Q: The target is a DUF1850 domain-containing protein from Alphaproteobacteria.

Target sequence: MNVCLLAGVLYTLSWTHSVEKVTWEEDWRVSKGRLVLVEARIQGSGAGMEPGEDAVLKNGFWRWRPKIPPLDRLILTQSYYATDYRLCWLGECHAMSDLAPDAPTVELTACP

Starting minibinder: MTVKEILERNPKVKFESSYVGPEPVEVEAFINPDSVDPNAKEGDVVLFLVEYKDKDGNVYVFFVEAIVKDGELEVLNARLLQ

This is the structural model for those sequences.
Amino acid sequence: MNVCLLAGVLYTLSWTHSVEKVTWEEDWRVSKGRLVLVEARIQGSGAGMEPGEDAVLKNGFWRWRPKIPPLDRLILTQSYYATDYRLCWLGECHAMSDLAPDAPTVELTACP
Amino acid sequence: MTVKEILERNPKVKFESSYVGPEPVEVEAFINPDSVDPNAKEGDVVLFLVEYKDKDGNVYVFFVEAIVKDGELEVLNARLLQ
Repeated sequence: MNVCLLAGVLYTLSWTHSVEKVTWEEDWRVSKGRLVLVEARIQGSGAGMEPGEDAVLKNGFWRWRPKIPPLDRLILTQSYYATDYRLCWLGECHAMSDLAPDAPTVELTACP
Repeated sequence: MTVKEILERNPKVKFESSYVGPEPVEVEAFINPDSVDPNAKEGDVVLFLVEYKDKDGNVYVFFVEAIVKDGELEVLNARLLQ
């Protein structure tokens, strides 16, 4: 199942880490038909997970700009690490299971 | 210990994947050293790419998030790119 992202829109992908029980957030946007990870955030709950030297703790989350190159796609499935992906844009949040019902695997891509 | 030093000792990472087949399996794959911050150190979260080739010759590329812990990279998430 495919969910496509619109250019000019900021998307937040979030999930709760299944072992550490802290929230992860990632801001994604489209550039030149590819997915760009703009910012990563990890809830600062005292779990000992801190990003590197450029990270800033703000509003209860560690925030930094990862150096991952633009990606053609990102494939999400339930896993040991994450079972509850949510995608938020334009002020609203949707469970991935609502966006792609009955799909065990969701592929994120740029909309054509 | 920095990620550069960790990779010099062991350039592979292990993690559980539900992407390779119908059942979860343990994957051990080489880290692409050009995809990770070599200066990250204990307590830092790093993001990087790995390539896994299964016994049938299928190639998988994963986007991996890990924490530097006790001289190793402990995987926190792994998501498929292809």

A: Every structure and effect on binding here is a computed prediction; nothing is measured.

Q: Does editing the binder with p.Glu65Asp and p.Leu76Met improve binding, or is it a liability?

A: It improves predicted binding, making this candidate the current lead. Met76 keeps leucine's contacts with target Trp24 and Met49 and adds packing against target His17. Asp65, though shorter, still touches target Trp24 and sits near the like-charged Glu26. Either edit could be responsible.

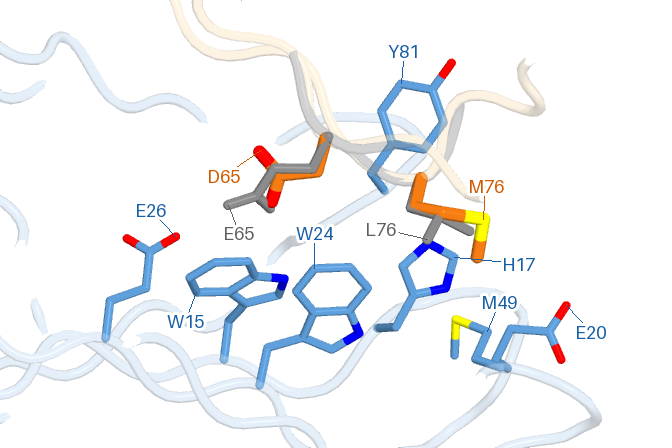
The binder edits p.Leu76Met and p.Glu65Asp, with old side chains gray, new ones orange, and target residues including His17, Trp24 and Glu26 blue. Here and below, any dashes link polar atoms that lie close in one sampled model; some don't hold up in repeat predictions, and the text doesn't count them.

Q: How would p.Phe63Tyr with p.Ala78Leu change engagement with the target?

A: It greatly weakens predicted engagement, leaving no reliable binding arrangement. Binder Phe63 rests against target Trp28 and Ile68, where a hydroxyl may be unwelcome. Binder Ala78 only grazes target Tyr81, and leucine may not fit there.

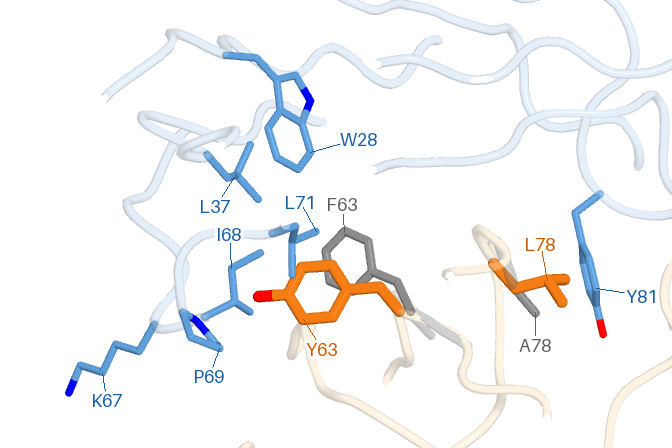
The p.Phe63Tyr and p.Ala78Leu edits, overlaid on the earlier pose beside target Trp28, Ile68 and Tyr81.

Q: Is it true, as my colleague thinks, that p.Leu49Met with p.Leu80Phe binds more poorly than the current lead?

A: Yes, predicted binding is poorer. Binder Met49 gains contact with target Ile68, while Phe80 keeps leucine's packing and backbone hydrogen bond with target Ile75. These contacts don't explain the decline.

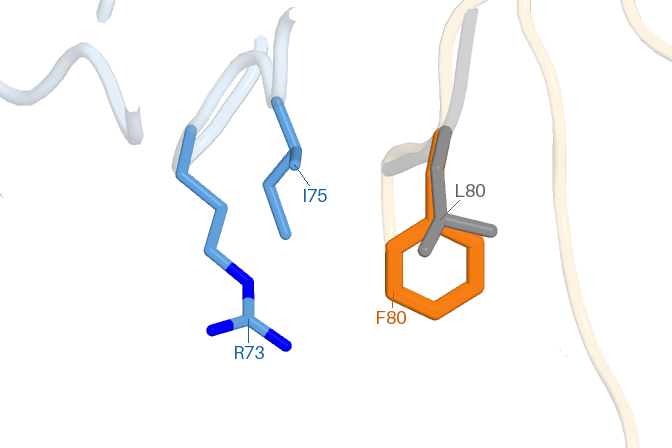
The p.Leu80Phe edit beside target Arg73 and Ile75.

Q: Which direction does affinity move with p.Ser17Asn?

A: Upward in the prediction, so this becomes the current lead. Neither side chain at this position in the binder's first strand holds a steady target contact. Neighbouring Ser18 now meets target Ser79, suggesting an indirect effect.

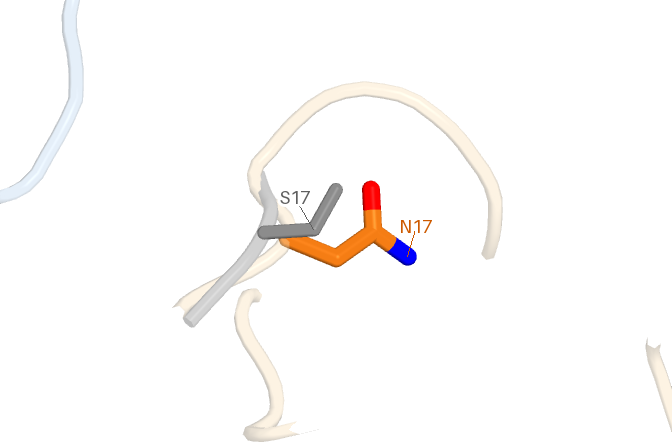
The p.Ser17Asn edit, with no target residue near enough to draw.

Q: Do p.Phe48Asn and p.Ala78Tyr help binding or hinder it?

A: They are a large predicted liability, and the binder cannot be placed with confidence. Its Phe48 and Ala78 only brush target Ile68 and Tyr81, respectively, so disturbed packing within the binder or crowding by tyrosine may be the cause.

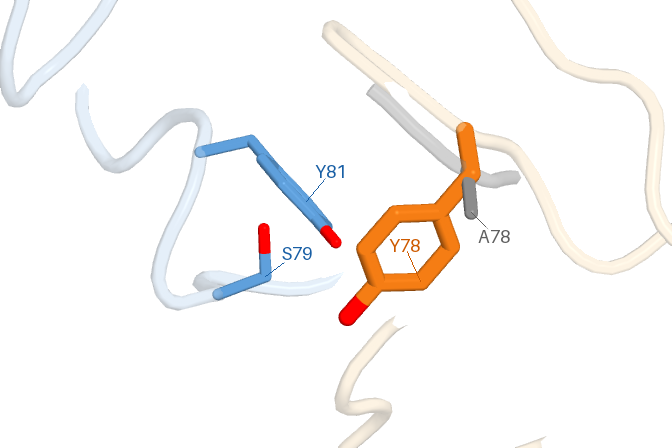
The p.Ala78Tyr edit, overlaid on the earlier pose near target Ser79 and Tyr81.

Q: What happens to engagement with p.Phe63Val, p.Asn77Tyr and p.Leu81Phe?

A: It is predicted to weaken sharply, with no dependable pose. In the current lead, Phe63 lies against target Trp28, Leu37, Ile68 and Leu74. Binder Asn77 hydrogen-bonds to target Tyr85, and binder Leu81 meets target Leu71 and Leu74. Resizing any of the three could spoil the fit.

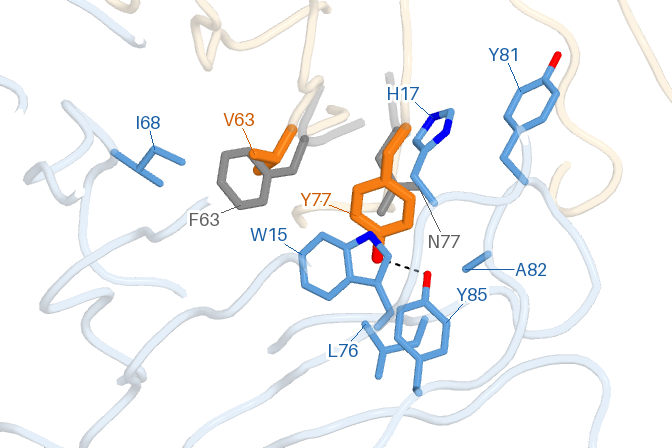
The p.Asn77Tyr and p.Phe63Val edits with target Trp15, Ile68, Tyr81 and Tyr85.

Q: My colleague expects poorer binding from p.Glu16His with p.Leu47Glu. Do you agree?

A: Yes, predicted binding is far poorer, and the binder's placement becomes uncertain. Its Glu16 lies against target Tyr80 and Tyr81, and its Leu47 against target Pro66 and Ile68. Putting a charge on that second, nonpolar patch is plausibly costly, though neither edit is isolated.

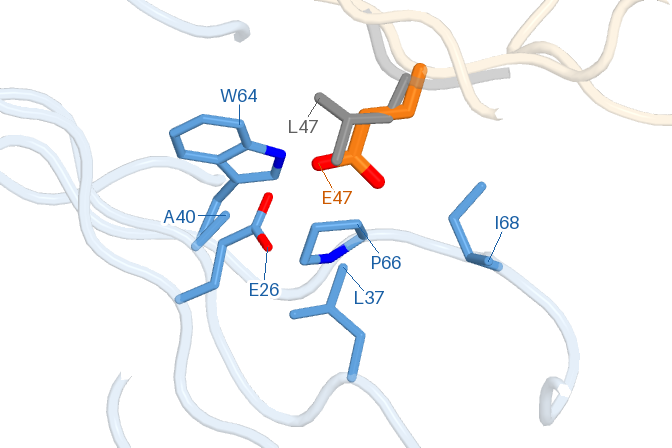
The p.Leu47Glu edit, overlaid on the earlier pose near target Trp64, Pro66 and Ile68.

Q: Which way does affinity go with p.Phe63Ile, p.Arg79Asn and p.Leu80Val?

A: Steeply downward, as modelled. Of phenylalanine's partners, Ile63 keeps only target Ile68. Asn79 hydrogen-bonds to target Tyr85 but gives up arginine's salt bridge to target Glu26 and its packing against Trp15 and Leu74. Binder Val80 preserves the backbone bond to target Ile75. The binder also shifts, losing contacts at its Glu16 and Ser18, perhaps because the smaller side chains anchor it less well.

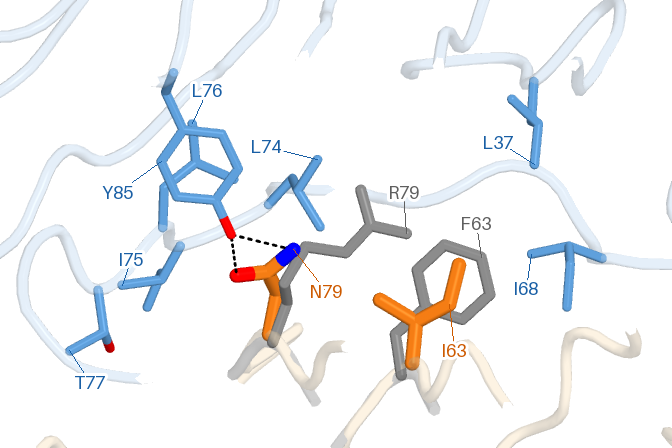
The p.Arg79Asn and p.Phe63Ile edits with target Ile68, Leu74, Leu76 and Tyr85.

Q: Are p.Asp65Ser and p.Arg79Tyr an improvement or a liability?

A: A severe predicted liability, yielding no convincing complex. Serine removes a negative charge near target Glu26, but tyrosine cannot replace arginine's salt bridge to that residue. The loss may outweigh any relief from repulsion.

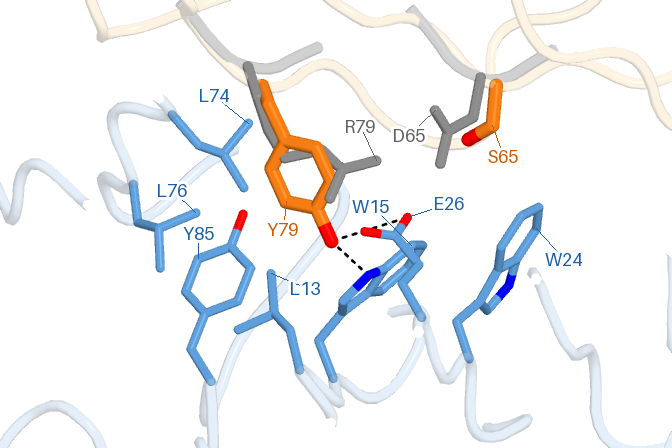
The p.Arg79Tyr and p.Asp65Ser edits with target Trp15, Trp24 and Glu26.

Q: How would p.Ser18Asp change engagement?

A: Predicted engagement stays about the same, so the current lead stands. This binder loop residue still touches target Ser79 and adds a hydrogen bond to the backbone of target Tyr80. The cost of stripping water from aspartate may offset that bond.

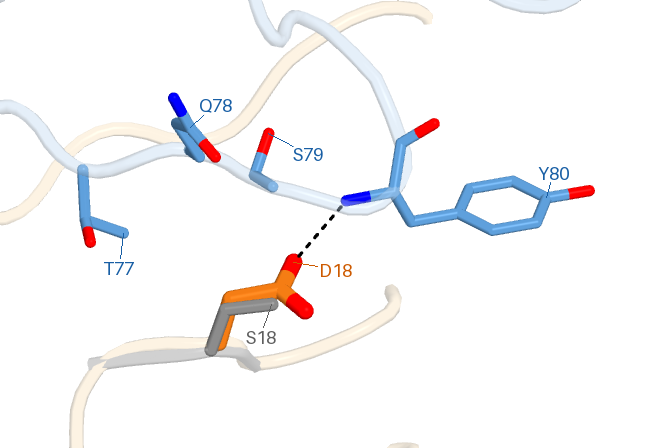
The p.Ser18Asp edit beside target Ser79 and Tyr80.

Q: Would p.Phe15Tyr with p.Phe63Glu bind more poorly, as my colleague suspects?

A: Yes, much more poorly by prediction, with no trustworthy pose. Binder Phe15 hardly reaches target Tyr81, whereas binder Phe63 nestles among hydrophobic target side chains. Burying glutamate there seems the likelier problem, though both edits could contribute.

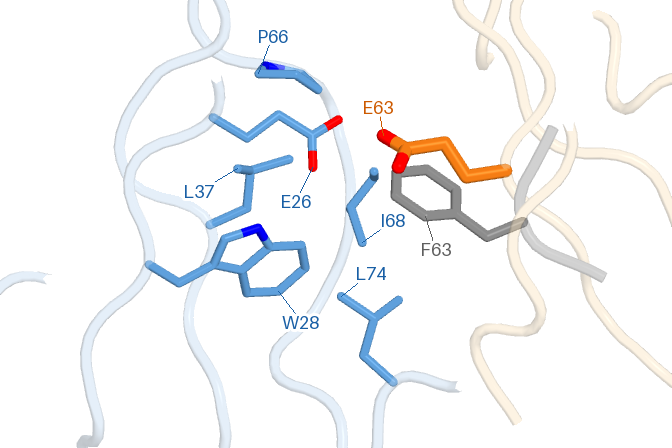
The p.Phe63Glu edit among target Trp28, Leu37, Ile68 and Leu74.

Q: Where does affinity move with p.Glu16Val and p.Val75Met?

A: Far downward in the prediction. Both original binder residues touch target Tyr81; Glu16 also makes a backbone hydrogen bond with it and contacts target Tyr80. Neither replacement keeps a steady contact, suggesting that this tyrosine loop matters. Elsewhere, binder Leu47 gains target Trp64 and binder Val45 loses target Pro51.

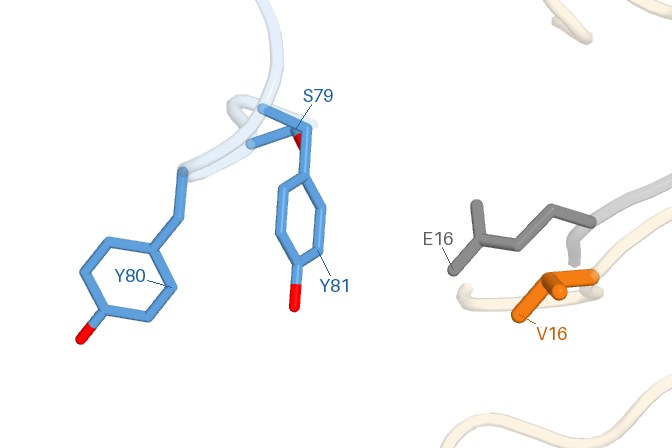
The p.Glu16Val edit beside target Ser79, Tyr80 and Tyr81.

Q: Does combining p.Ser18Asp, p.Val36Ile and p.Met76Lys improve binding or impair it?

A: It improves predicted binding, and all three edits enter the current lead. Lys76 trades contact with target Met49 for packing and a salt bridge with target Glu20, while keeping His17 and Trp24. Binder Asp18 again bonds to the backbone of target Tyr80, and binder Val45 loses target Pro51. Since Asp18 alone is neutral and Ile36 has no steady target contact, lysine is the plausible contributor, but no candidate isolates it.

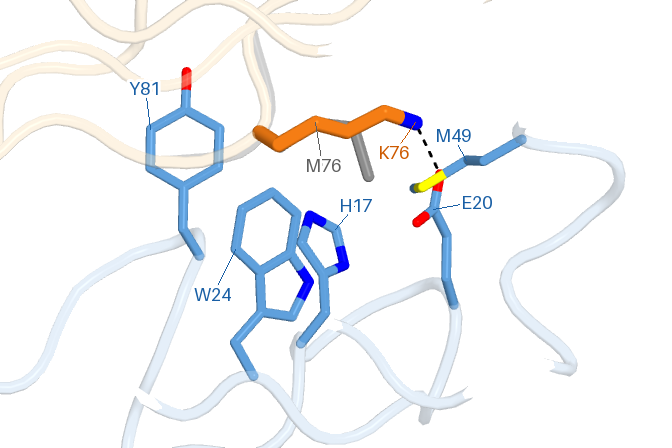
The p.Met76Lys edit with target His17, Glu20, Trp24 and Met49.

Q: How do p.Leu47Lys, p.Phe48Leu and p.Val75Leu affect engagement?

A: Modelled engagement is much weaker, with no well-defined placement. Lysine brings a charge where binder Leu47 meets nonpolar target Pro66 and Ile68, a likely mismatch. The other edits may disturb binder Phe48's surroundings or binder Val75's fit against target Tyr81.

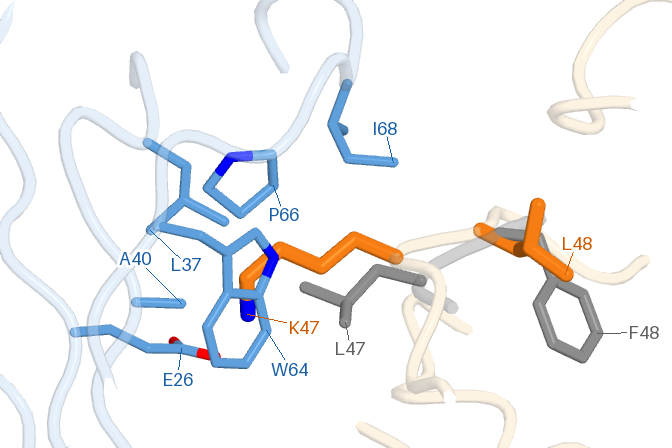
The p.Leu47Lys and p.Phe48Leu edits, overlaid on the earlier pose near target Pro66 and Ile68.

Q: My colleague thinks p.Asp65Gln with p.Leu80Ala binds less well than the current lead. Is that so?

A: Yes, predicted binding is far weaker. Gln65 replaces repulsion from target Glu26 with a hydrogen bond, and Ala80 keeps its backbone bond to target Ile75. However, binder Tyr19 loses its hydrogen bonds to the backbone of target Ile75 and Thr77, along with packing against Leu76. That indirect loss may outweigh the local gain.

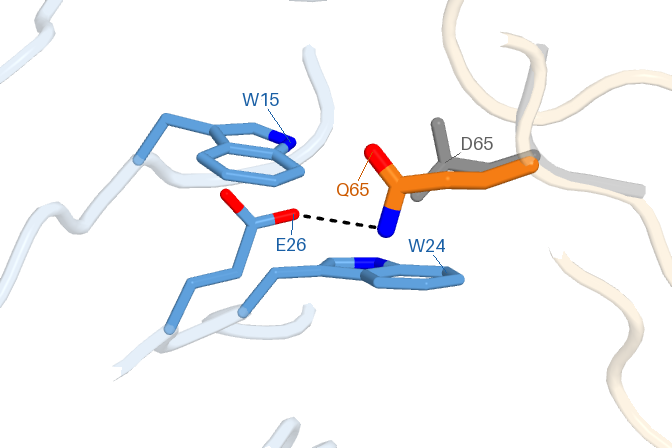
The p.Asp65Gln edit beside target Trp15, Trp24 and Glu26.

Q: Which direction does affinity take with p.Asn77Ser, p.Arg79Lys and p.Leu81Ile?

A: Computed affinity falls steeply, and no reliable pose emerges. The original residues, all on the binder's fifth strand, together contact target Trp15, Glu26, Leu74 and Tyr85, among others. Each edit keeps the broad chemistry, so exact reach and shape probably matter somewhere along this strand.

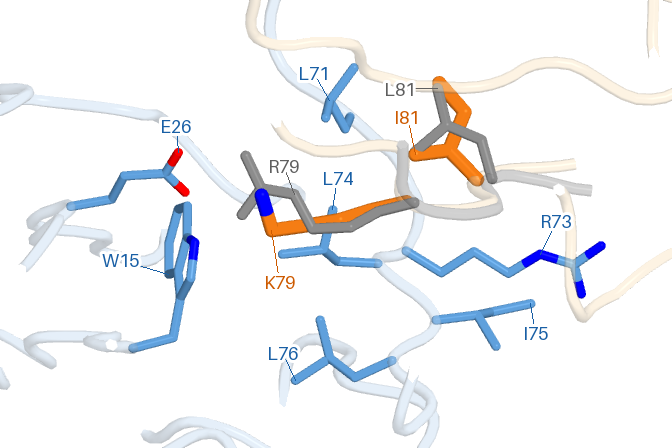
The p.Arg79Lys and p.Leu81Ile edits with target Trp15, Glu26, Leu71 and Leu74.

Q: Is p.Asp65Leu a benefit or a liability?

A: A major predicted liability, leaving the complex unresolved. Binder Asp65 touches target Trp24 near Glu26, so removing its charge might look attractive. A bulkier, nonpolar side chain may instead crowd the site or cut that glutamate off from water.

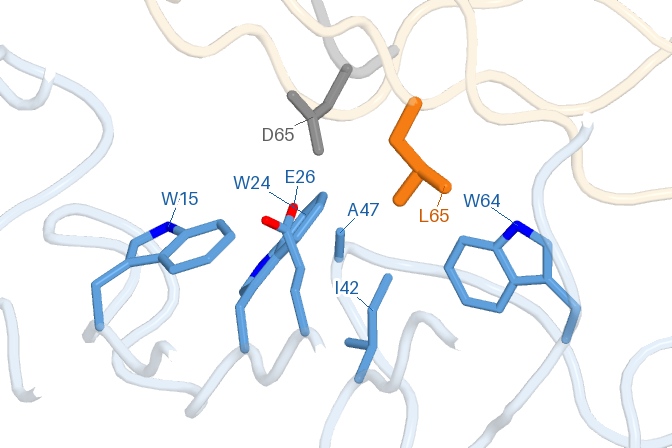
The p.Asp65Leu edit with target Trp15, Trp24, Glu26 and Ile42.

Q: How would p.Asp18Ile with p.Leu81Gln alter engagement?

A: It weakens predicted engagement greatly. Ile18 loses the hydrogen bond to target Tyr80, and binder Glu16 loses hold of target Tyr80 and Tyr81. Gln81 merely skims target Arg73 and Leu74, where leucine sits against target Leu71 and Leu74. Both swaps appear to mismatch the local polarity.

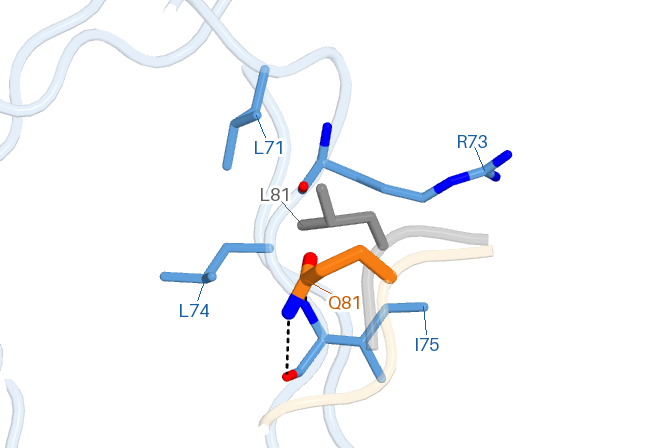
The p.Leu81Gln edit beside target Leu71, Arg73 and Leu74.

Q: Does p.Gly43Val with p.Phe63Met bind more poorly, as my colleague believes?

A: Yes, far more poorly in the prediction. Val43 loses glycine's backbone hydrogen bond to target Glu50, perhaps because valine restricts the backbone. Met63 keeps target Trp28 but loses Ile68 and Leu74, suggesting that a flexible chain replaces the ring badly. Binder Glu16 and Asp18 also lose packing.

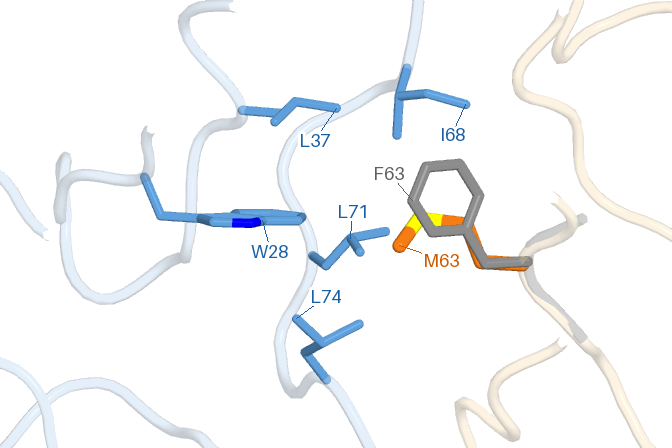
The p.Phe63Met edit with target Trp28, Ile68 and Leu74.

Q: Which candidate is best overall?

A: The one carrying p.Ser17Asn, p.Ser18Asp, p.Val36Ile, p.Glu65Asp and p.Leu76Lys relative to the start. It is predicted to bind far better than the starting design, with a confidently modelled interface.

Final sequence: MTVKEILERNPKVKFENDYVGPEPVEVEAFINPDSIDPNAKEGDVVLFLVEYKDKDGNVYVFFVDAIVKDGELEVKNARLLQ

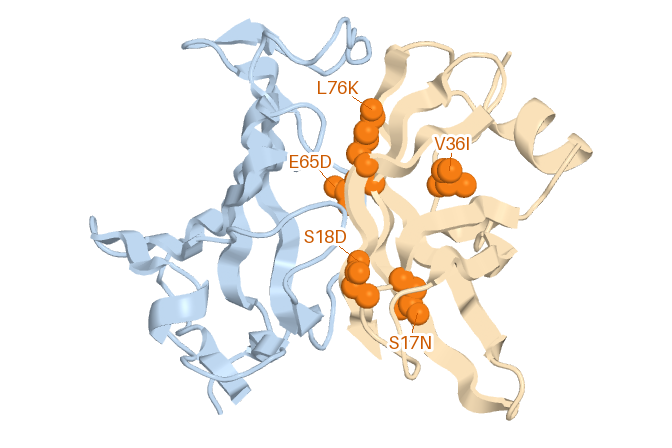
The whole final complex, with the target pale blue, the binder pale orange and side chains that differ from the start as orange spheres.

Q: What does this target want from a binder?

A: The predictions favor a hydrophobic strand surface: binder Phe63 against target Trp28, Ile68 and Leu74, binder Leu47 against target Pro66 and Ile68, and binder Leu81 against target Leu71 and Leu74. Backbone hydrogen bonds join binder Gly43 and Leu80 to target Glu50 and Ile75, respectively.

Around that surface, they favor long, positive side chains, with binder Arg79 pairing with target Glu26 and binder Lys76 with target Glu20. Binder Glu16, Val75 and Asn77 hold target Tyr81, while binder Tyr19 bonds to the target backbone. Asparagine is preferred to serine at binder position 17, and aspartate to leucine at 65.

They disfavor candidates that put charges at binder positions 47 or 63, enlarge Ala78, or replace Glu16, Phe63 or Arg79. Those edits all come in combinations, so each individual warning remains an inference.